# Designing a nanobody against the toxin RelE

The target is the addiction module toxin RelE from Hyphomicrobiales.

Target sequence: MRVVRLKPYLRAMARMGLDDAAMRAIELDLAAAPEAHPVMKGLRGVRKARFALPGRGKSGGGRVIYFVAVRSAIYMMTAYPKNEADDLSPKQRKAVLAAIENLKKSES

Starting nanobody, numbered sequentially along the chain like the target: EVQLVESGGGLVQAGGSLRLFCAASGFTFSSYYMAWLRQAPGKRREWVALINSKGLAMYADSVKDRFTISRDNAKNTVSLQMNSLKPEDTAIYFCARQDNYRFDLWGQGTQVTVSS

Predicted starting complex, target first:
Amino acid sequence: MRVVRLKPYLRAMARMGLDDAAMRAIELDLAAAPEAHPVMKGLRGVRKARFALPGRGKSGGGRVIYFVAVRSAIYMMTAYPKNEADDLSPKQRKAVLAAIENLKKSES
Amino acid sequence: EVQLVESGGGLVQAGGSLRLFCAASGFTFSSYYMAWLRQAPGKRREWVALINSKGLAMYADSVKDRFTISRDNAKNTVSLQMNSLKPEDTAIYFCARQDNYRFDLWGQGTQVTVSS
Repeated sequence: MRVVRLKPYLRAMARMGLDDAAMRAIELDLAAAPEAHPVMKGLRGVRKARFALPGRGKSGGGRVIYFVAVRSAIYMMTAYPKNEADDLSPKQRKAVLAAIENLKKSES
Repeated sequence: EVQLVESGGGLVQAGGSLRLFCAASGFTFSSYYMAWLRQAPGKRREWVALINSKGLAMYADSVKDRFTISRDNAKNTVSLQMNSLKPEDTAIYFCARQDNYRFDLWGQGTQVTVSS
């Protein structure tokens, strides 16, 4: 199973102070059950998973937004902290839709 | 006392194999993610492999299909089987504990030298 990190994901994780080691741990947990997390409405199969940072209290985690491709690749699309949003903004949703269109063309 | 102790390093010819061991003590080993990292002369320390508490593993591209990380929660050990070694694999190899997505405990390292 292959993990691909898109630029918005890298920028979001950096803003949250999460480095390569943190990202690998989150990605490893997703790889254990990539289709166990809810599909987001209207985002063409994109999923949202929660992650927590042990020892940072209840609000010390966030969400990762990702897509599972048919060839067992996981695309990490973006992320956000738990306390900033309940869901993606309209601008974020538009960017995710554009990215998923490009990914589906490449994966065909 | 809380510590990690690496062993199993040494000199090996290219194409050969080595198995590294890391013994953990002083903490609840089975609850933690464990990693191997390495640092070659003049280079930054780089991640090699990560294993979660349930034994699922992830590898750096440069070692995928040649190295295997495993853990024994009953013996509080993590190991790294290194096959098809190349001179580029020459480095000090460190065992590390990951907590809260950070490496907060390190061993002293064990030297691996791969001769051509």

Every structure and binding effect described here comes from computer prediction, not experiment.

## Variant 1: Thr57, His98 and Tyr100

The binder receives threonine in place of Ala57 in CDR2, with histidine in place of Gln98 and tyrosine in place of Asn100 in CDR3. Predicted affinity falls. Neither this variant nor the starting design has a reliable position on the target, so there are no contacts to explain the difference.

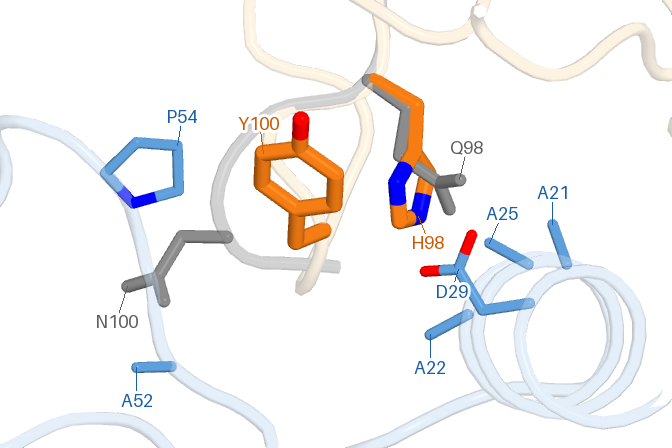
Tyr100 and His98 near target Ala21, Ala22 and Ala25, with old side chains gray, new ones orange and target residues blue. Each close-up shows one of several predicted models, with close polar atoms joined by dashes; the text follows the consensus of the predictions, so the two can differ.

## Variant 2: Asp52, Ala56 and Asp100

With aspartate in place of Asn52, alanine in place of Leu56 and aspartate in place of Asn100, the binder underperforms the starting design in silico. The edits add negative charge to CDR2 and CDR3 and remove hydrophobic surface, but the binding mode remains too uncertain to say which matters.

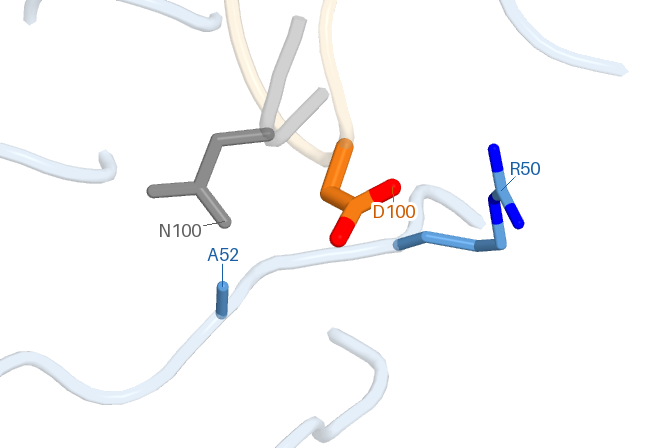
Aspartate in place of Asn100, near target Arg50 and Ala52.

## Variant 3: Phe33, Ile101 and Arg103

This binder has phenylalanine in place of Tyr33 in CDR1, plus isoleucine in place of Tyr101 and arginine in place of Phe103 in CDR3. The predicted effect is negative. Again no trustworthy complex emerges to offer a reason, and the starting design remains the best design so far.

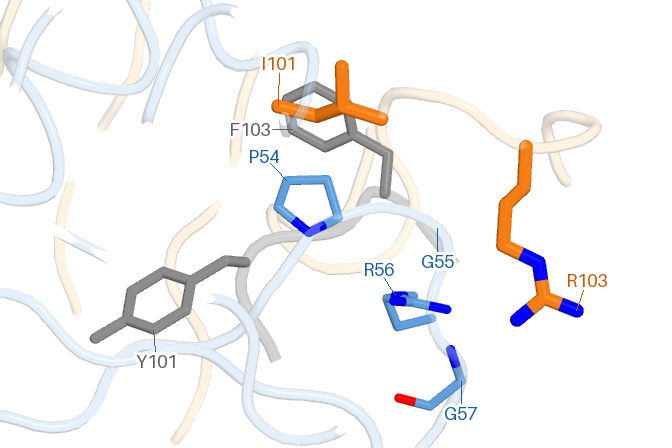
Isoleucine in place of Tyr101 and arginine in place of Phe103, near target Pro54 to Gly57.

## Variant 4: Met98 and Tyr103

CDR3 takes methionine in place of Gln98 and tyrosine in place of Phe103. Predicted affinity rises sharply, and both edits are carried forward.

The binder now settles against a target helix. Met98 lies against the target's Ala21 and Ala25, and Tyr103 also rests on Ala21. These alanines, one turn apart, offer a low, nonpolar surface that plausibly suits methionine better than glutamine's polar amide. Because the edits arrive together, neither can take the credit alone.

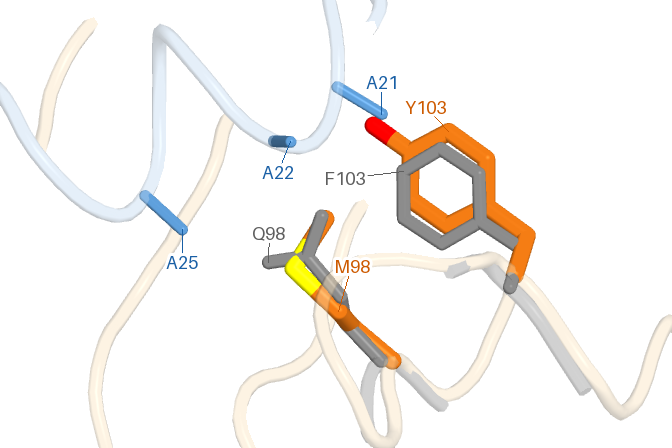
Methionine in place of Gln98 and tyrosine in place of Phe103, with target Ala21, Ala22 and Ala25.

## Variant 5: Val50

Valine in place of Leu50, in CDR2, is predicted to be very harmful. Leucine touches the target's Arg24, Ala25 and Leu28, whereas the valine variant cannot be placed reliably. Valine is shorter and branches nearer the backbone, so it may not reproduce leucine's fit.

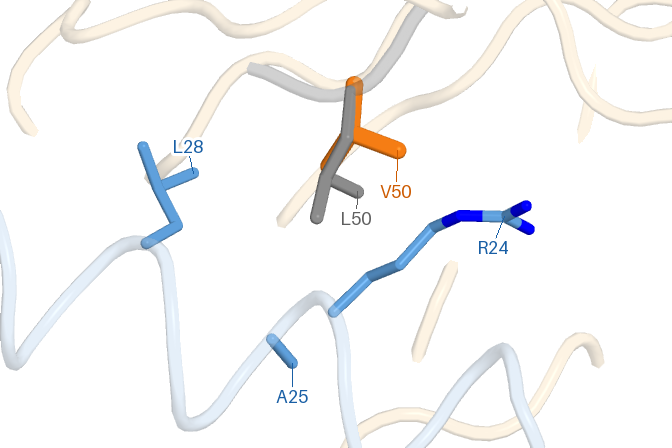
Valine in place of Leu50, overlaid on the earlier complex beside target Arg24, Ala25 and Leu28.

## Variant 6: Phe50

With phenylalanine in place of the binder's Leu50, predicted affinity decreases steeply. The defined binding mode again disappears, and a rigid ring may crowd the spot that leucine fills. Since smaller and larger nonpolar residues both do badly, hydrophobicity alone seems insufficient here. Leu50 stays.

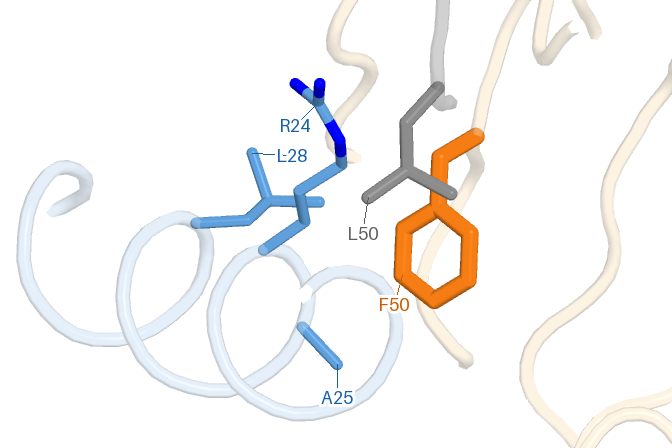
Phenylalanine in place of Leu50, with target Arg24, Ala25 and Leu28.

## Variant 7: Phe56

Phenylalanine in place of Leu56, also in CDR2, outperforms the best design so far in silico and is retained. Both side chains touch the target's Ala32, further along the helix. With no new partner to explain the gain, one possibility is that the flat ring covers this small nonpolar residue more fully.

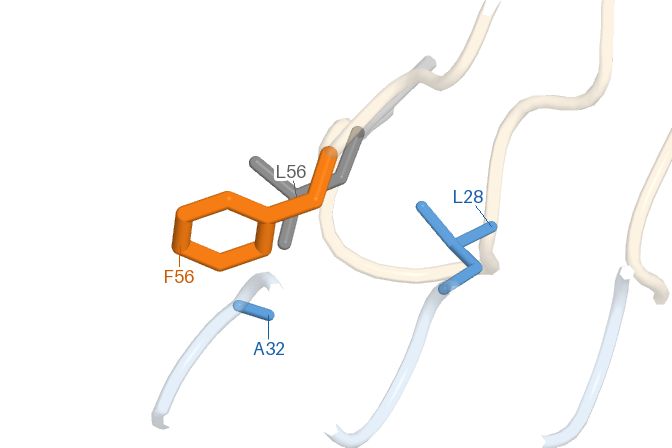
Phenylalanine in place of Leu56, with target Leu28 and Ala32.

## Variant 8: Lys52, Ser102 and Phe103

The binder now has lysine in place of Asn52, serine in place of Arg102 and phenylalanine in place of Tyr103. The predicted effect is strongly negative.

Beforehand, Asn52 sits against the target's Leu28, Tyr103 touches Ala21, and Arg102 has no lasting partner. Afterwards, the binder's placement is uncertain. A long, charged side chain beside Leu28 could be responsible, as could the loss of the tyrosine hydroxyl.

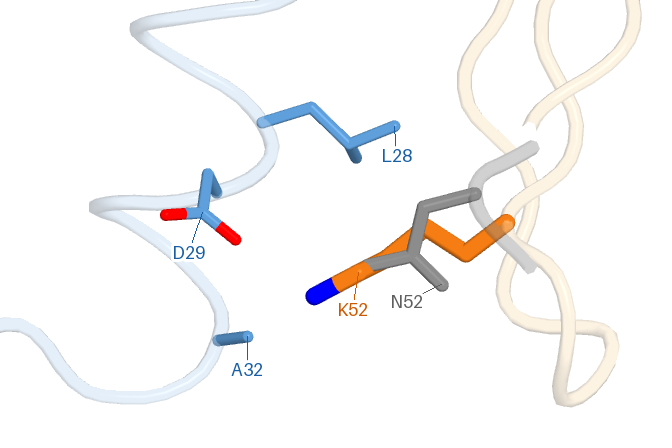
Lysine in place of Asn52, with target Leu28, Asp29 and Ala32.

## Variant 9: Asp50 and Asn102

Given aspartate in place of Leu50 and asparagine in place of Arg102, the binder underperforms in silico, although it stays docked. Asp50 keeps the target's Leu28 but loses Arg24 and Ala25, while Asn102 only grazes Ala21.

Other contacts shift too. The binder's Tyr33 trades Ala25 for Leu28, Phe56 gains Leu28 and Ala31, Met58 loses Glu27, and Met98 loses Ala21. A carboxylate is probably a poor substitute for leucine on this largely nonpolar patch, but the contacts do not explain why this variant fares better than those with valine or phenylalanine.

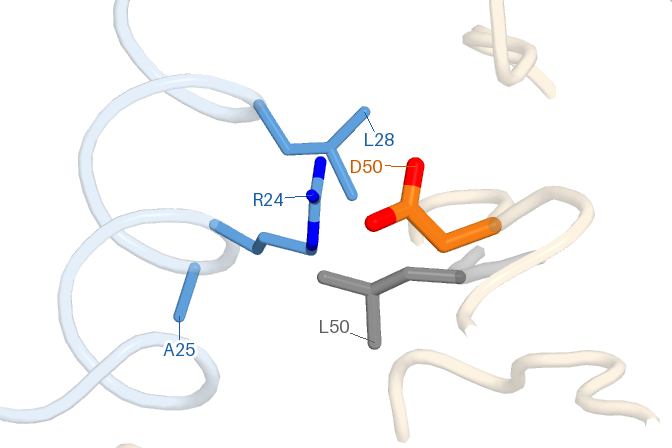
Aspartate in place of Leu50, with target Arg24, Ala25 and Leu28.

## Variant 10: Thr53

Threonine in place of Ser53, in CDR2, is predicted to be harmless, with no real gain either. Neither residue makes a persistent contact with the target, so the extra methyl group presumably has nothing to engage. The best design so far keeps serine.

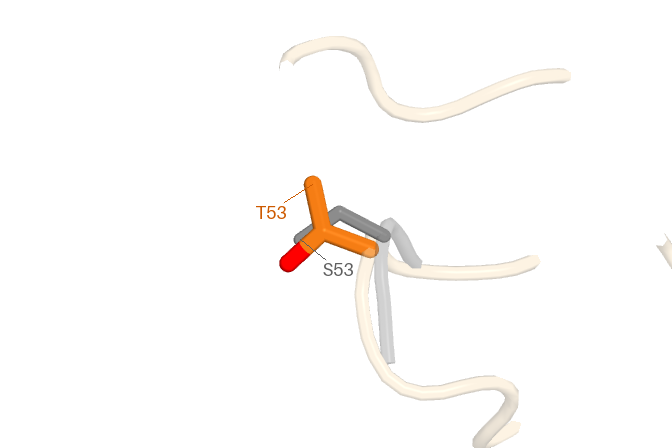
Threonine in place of Ser53, with no target residue close enough to draw.

## Variant 11: Ala54, Asn99 and Arg101

CDR2 takes alanine in place of Lys54, while CDR3 takes asparagine in place of Asp99 and arginine in place of Tyr101. Predicted affinity increases, and all three edits are carried forward.

Binder positions 54 and 99 have no consistent target contact before or after. Tyr101 lies against the target's Ala22, Ala25, Ile26 and Leu53 and hydrogen-bonds to the backbone of its Ala52. Arg101 keeps all of these except Leu53 and adds a backbone-to-backbone hydrogen bond with Ala22. Arginine seems well suited, having a nonpolar stem to lie along the helix and a polar tip to donate hydrogen bonds, but its contribution is not isolated.

Elsewhere, the binder's Tyr33 and Leu50 leave Ala25, Tyr33 gains Leu28, and Phe56 gains Leu28 and Ala31.

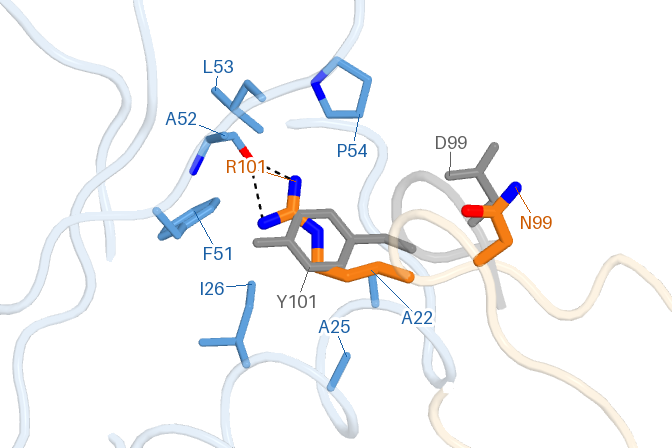
Arginine in place of Tyr101 and asparagine in place of Asp99, with target Ala22, Ala25, Ile26 and Phe51 to Pro54.

## Variant 12: Ile50 and Trp101

With isoleucine in place of Leu50 and tryptophan in place of Arg101, the binder's predicted affinity falls. Ile50 holds the target's Leu28 but loses Arg24. Trp101 keeps Ala22, Ala25 and Ile26 and spreads over the target loop from Phe51 to Pro54, yet both of Arg101's hydrogen bonds are gone. The broader coverage apparently does not make up for what is lost at the two positions.

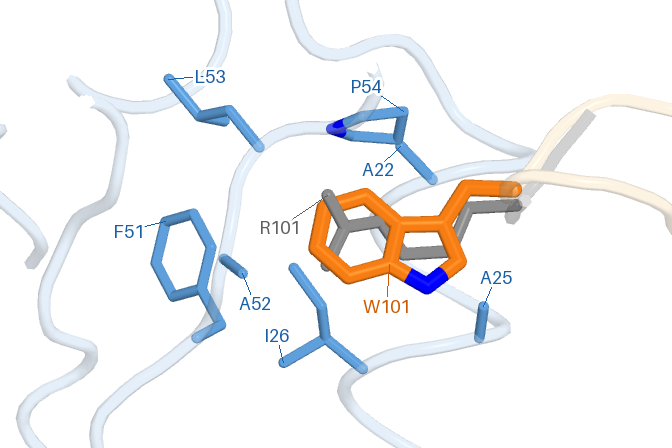
Tryptophan in place of Arg101, with target Ala22, Ala25, Ile26 and Phe51 to Pro54.

## Variant 13: Trp52 and Val101

Tryptophan in place of the binder's Asn52, together with valine in place of Arg101, is predicted to be very harmful. No dependable complex remains. Tryptophan may be too bulky where asparagine meets the target's Leu28, and valine has neither arginine's reach nor its polar tip. Either could account for the loss.

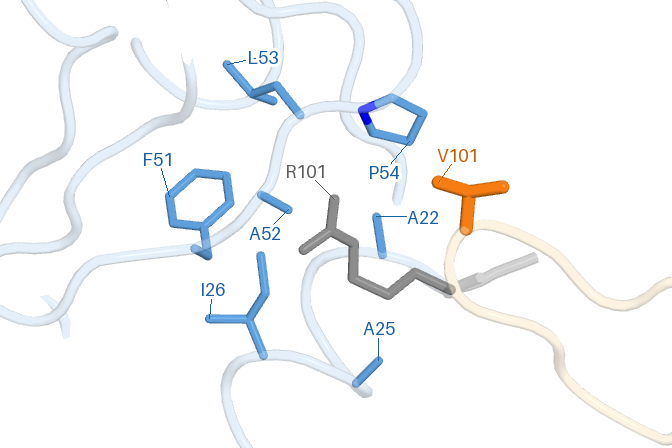
Valine in place of Arg101, overlaid on the earlier complex near target Ala22, Ala25, Ile26 and Ala52.

## Variant 14: Phe50 and Gln101

When the binder has phenylalanine in place of Leu50 and glutamine in place of Arg101, predicted affinity decreases greatly. The docking becomes uncertain, including the contacts of Leu50 with the target's Arg24 and Leu28. Phe50 has this effect by itself in variant 6, so little can be concluded about glutamine.

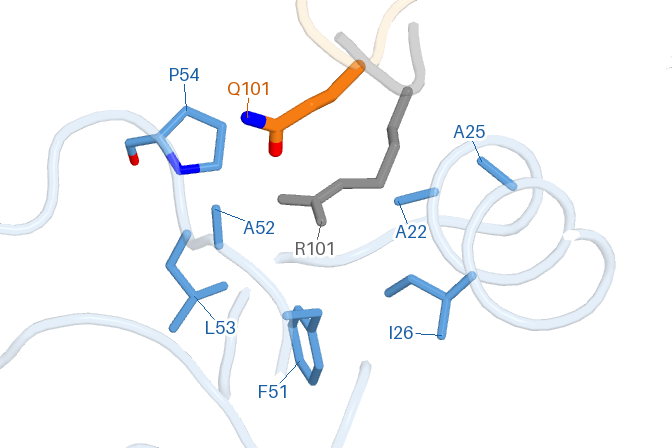
Glutamine in place of Arg101, overlaid on the earlier complex near target Ala22, Ala25, Ile26 and Ala52.

## Variant 15: Tyr50, Gln52 and Tyr101

This binder carries tyrosine in place of Leu50, glutamine in place of Asn52 and tyrosine in place of Arg101. It underperforms badly in silico and has no settled position. Tyr101 is compatible with docking in earlier designs, so suspicion falls on the CDR2 edits. Both enlarge residues that touch the target's Leu28, and the ring at position 50 recalls Phe50.

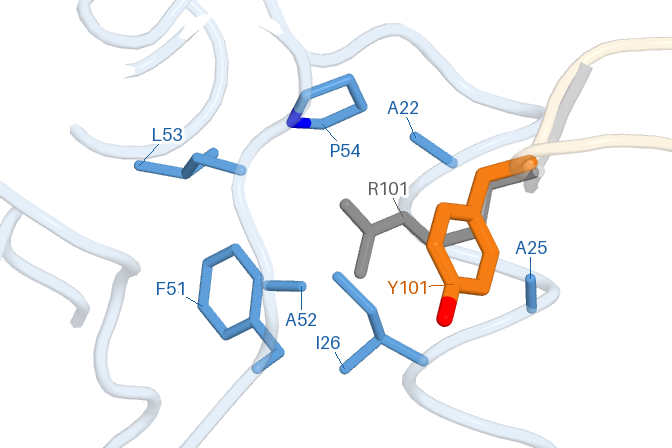
Tyrosine in place of Arg101, overlaid on the earlier complex near target Ala22, Ala25, Ile26 and Ala52.

## Variant 16: Asn33 and Phe103

For asparagine in place of the binder's Tyr33 and phenylalanine in place of Tyr103, the predicted effect is large and negative. Tyr33 leans on the target's Leu28 and Asp29 and hydrogen-bonds to Asp29, a combination that the shorter asparagine probably cannot supply. The variant has no reliable geometry, however, and Phe103, at the contact with Ala21, may share the blame.

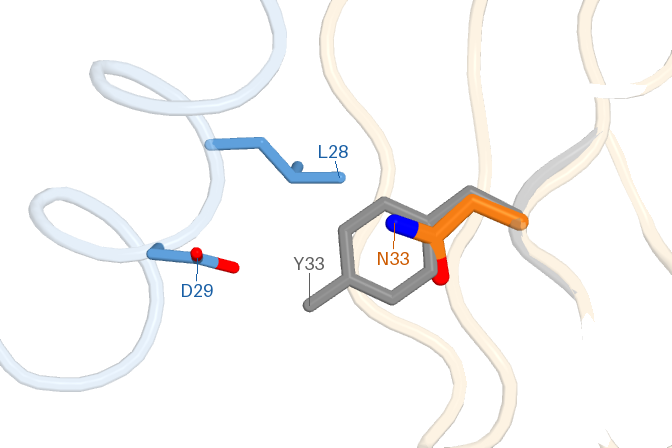
Asparagine in place of Tyr33, overlaid on the earlier complex beside target Leu28 and Asp29.

## Variant 17: Leu56 and Phe103

Leucine in place of Phe56 and phenylalanine in place of Tyr103 restore two of the binder's starting residues. Predicted affinity falls steeply.

Phe56 covers the target's Leu28, Ala31 and Ala32 and Tyr103 meets Ala21, but the variant cannot be confidently docked. Since variant 4 docks with Leu56, the missing hydroxyl at position 103 is the likelier culprit. Tyr103 shows no hydrogen bond to the target, so the contacts leave its importance unexplained.

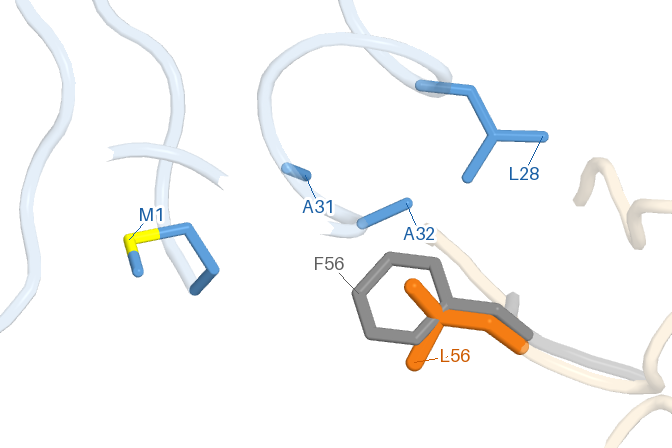
Leucine in place of Phe56, with target Met1, Leu28, Ala31 and Ala32.

## Variant 18: Tyr58

Tyrosine in place of Met58, in CDR2, is predicted to be severely harmful. Methionine lies against the target's Glu27 and Leu28, and with tyrosine the binder loses its defined placement. A slim, flexible chain probably conforms to this part of the helix better than a broad ring.

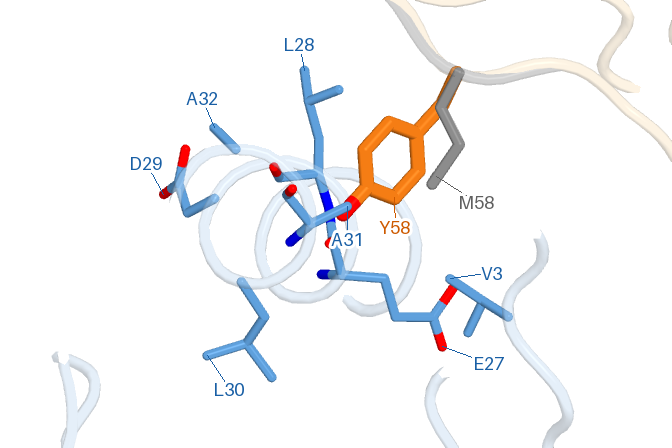
Tyrosine in place of Met58, overlaid on the earlier complex near target Val3 and Glu27 to Ala32.

## Variant 19: Phe33 and Phe50

With phenylalanine in place of both Tyr33 and Leu50, the binder underperforms in silico by a wide margin. No credible binding mode survives. Phe33 lacks the hydroxyl for a side-chain hydrogen bond to the target's Asp29, but Phe50 alone could explain the result, so the value of that bond remains open.

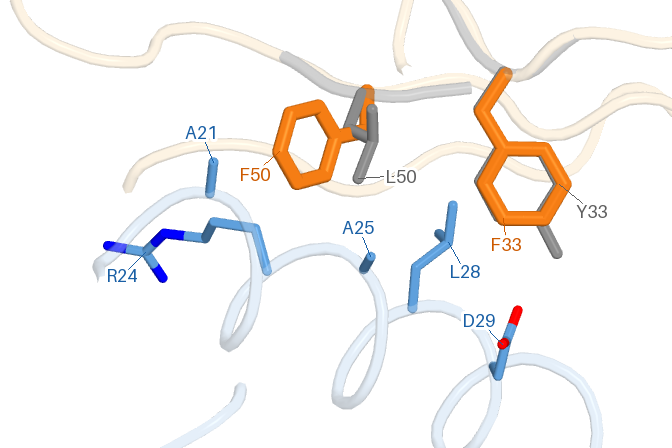
Phenylalanine in place of Tyr33 and Leu50, overlaid on the earlier complex near target Arg24, Ala25, Leu28 and Asp29.

## The final design

Variant 11 is the best overall. It carries Ala54, Phe56, Met98, Asn99, Arg101 and Tyr103, has a confidently modelled interface, and far outperforms the starting design in silico.

Final sequence: EVQLVESGGGLVQAGGSLRLFCAASGFTFSSYYMAWLRQAPGKRREWVALINSAGFAMYADSVKDRFTISRDNAKNTVSLQMNSLKPEDTAIYFCARMNNRRYDLWGQGTQVTVSS

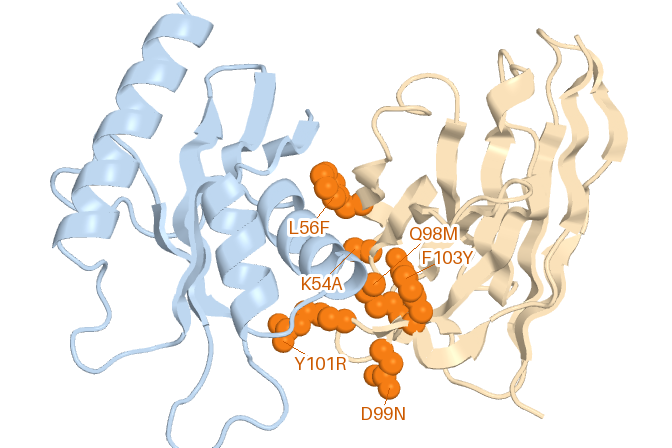
The whole complex, with the target pale blue, the binder pale orange and side chains that differ from the start as orange spheres.

## What this target wants from a binder

The predictions favor close, mostly nonpolar coverage of the target helix from Ala21 to Ala32. The target's Leu28 is the hub, surrounded by the binder's Tyr33, Leu50, Asn52, Phe56 and Met58. Around it, the preferred residues are leucine at 50, flexible methionine at 58 and an aromatic ring at 56 over Ala31 and Ala32. Tyr33 adds a hydrogen bond to the target's Asp29, and framework Trp47 joins Leu50 against Arg24.

In CDR3, the predictions favor Met98 and Tyr103 together over the target's Ala21, with methionine also reaching Ala25. Position 101 appears to want a long side chain that can both lie along the helix and hydrogen-bond to the backbone of the target's Ala52, as arginine does.

The clearest edits to avoid are valine or phenylalanine at binder position 50 and tyrosine at 58, each predicted to be very harmful alone. Replacing Tyr33 or Asn52, or returning to Phe103, also accompanies predicted losses every time, though only in combination with other edits.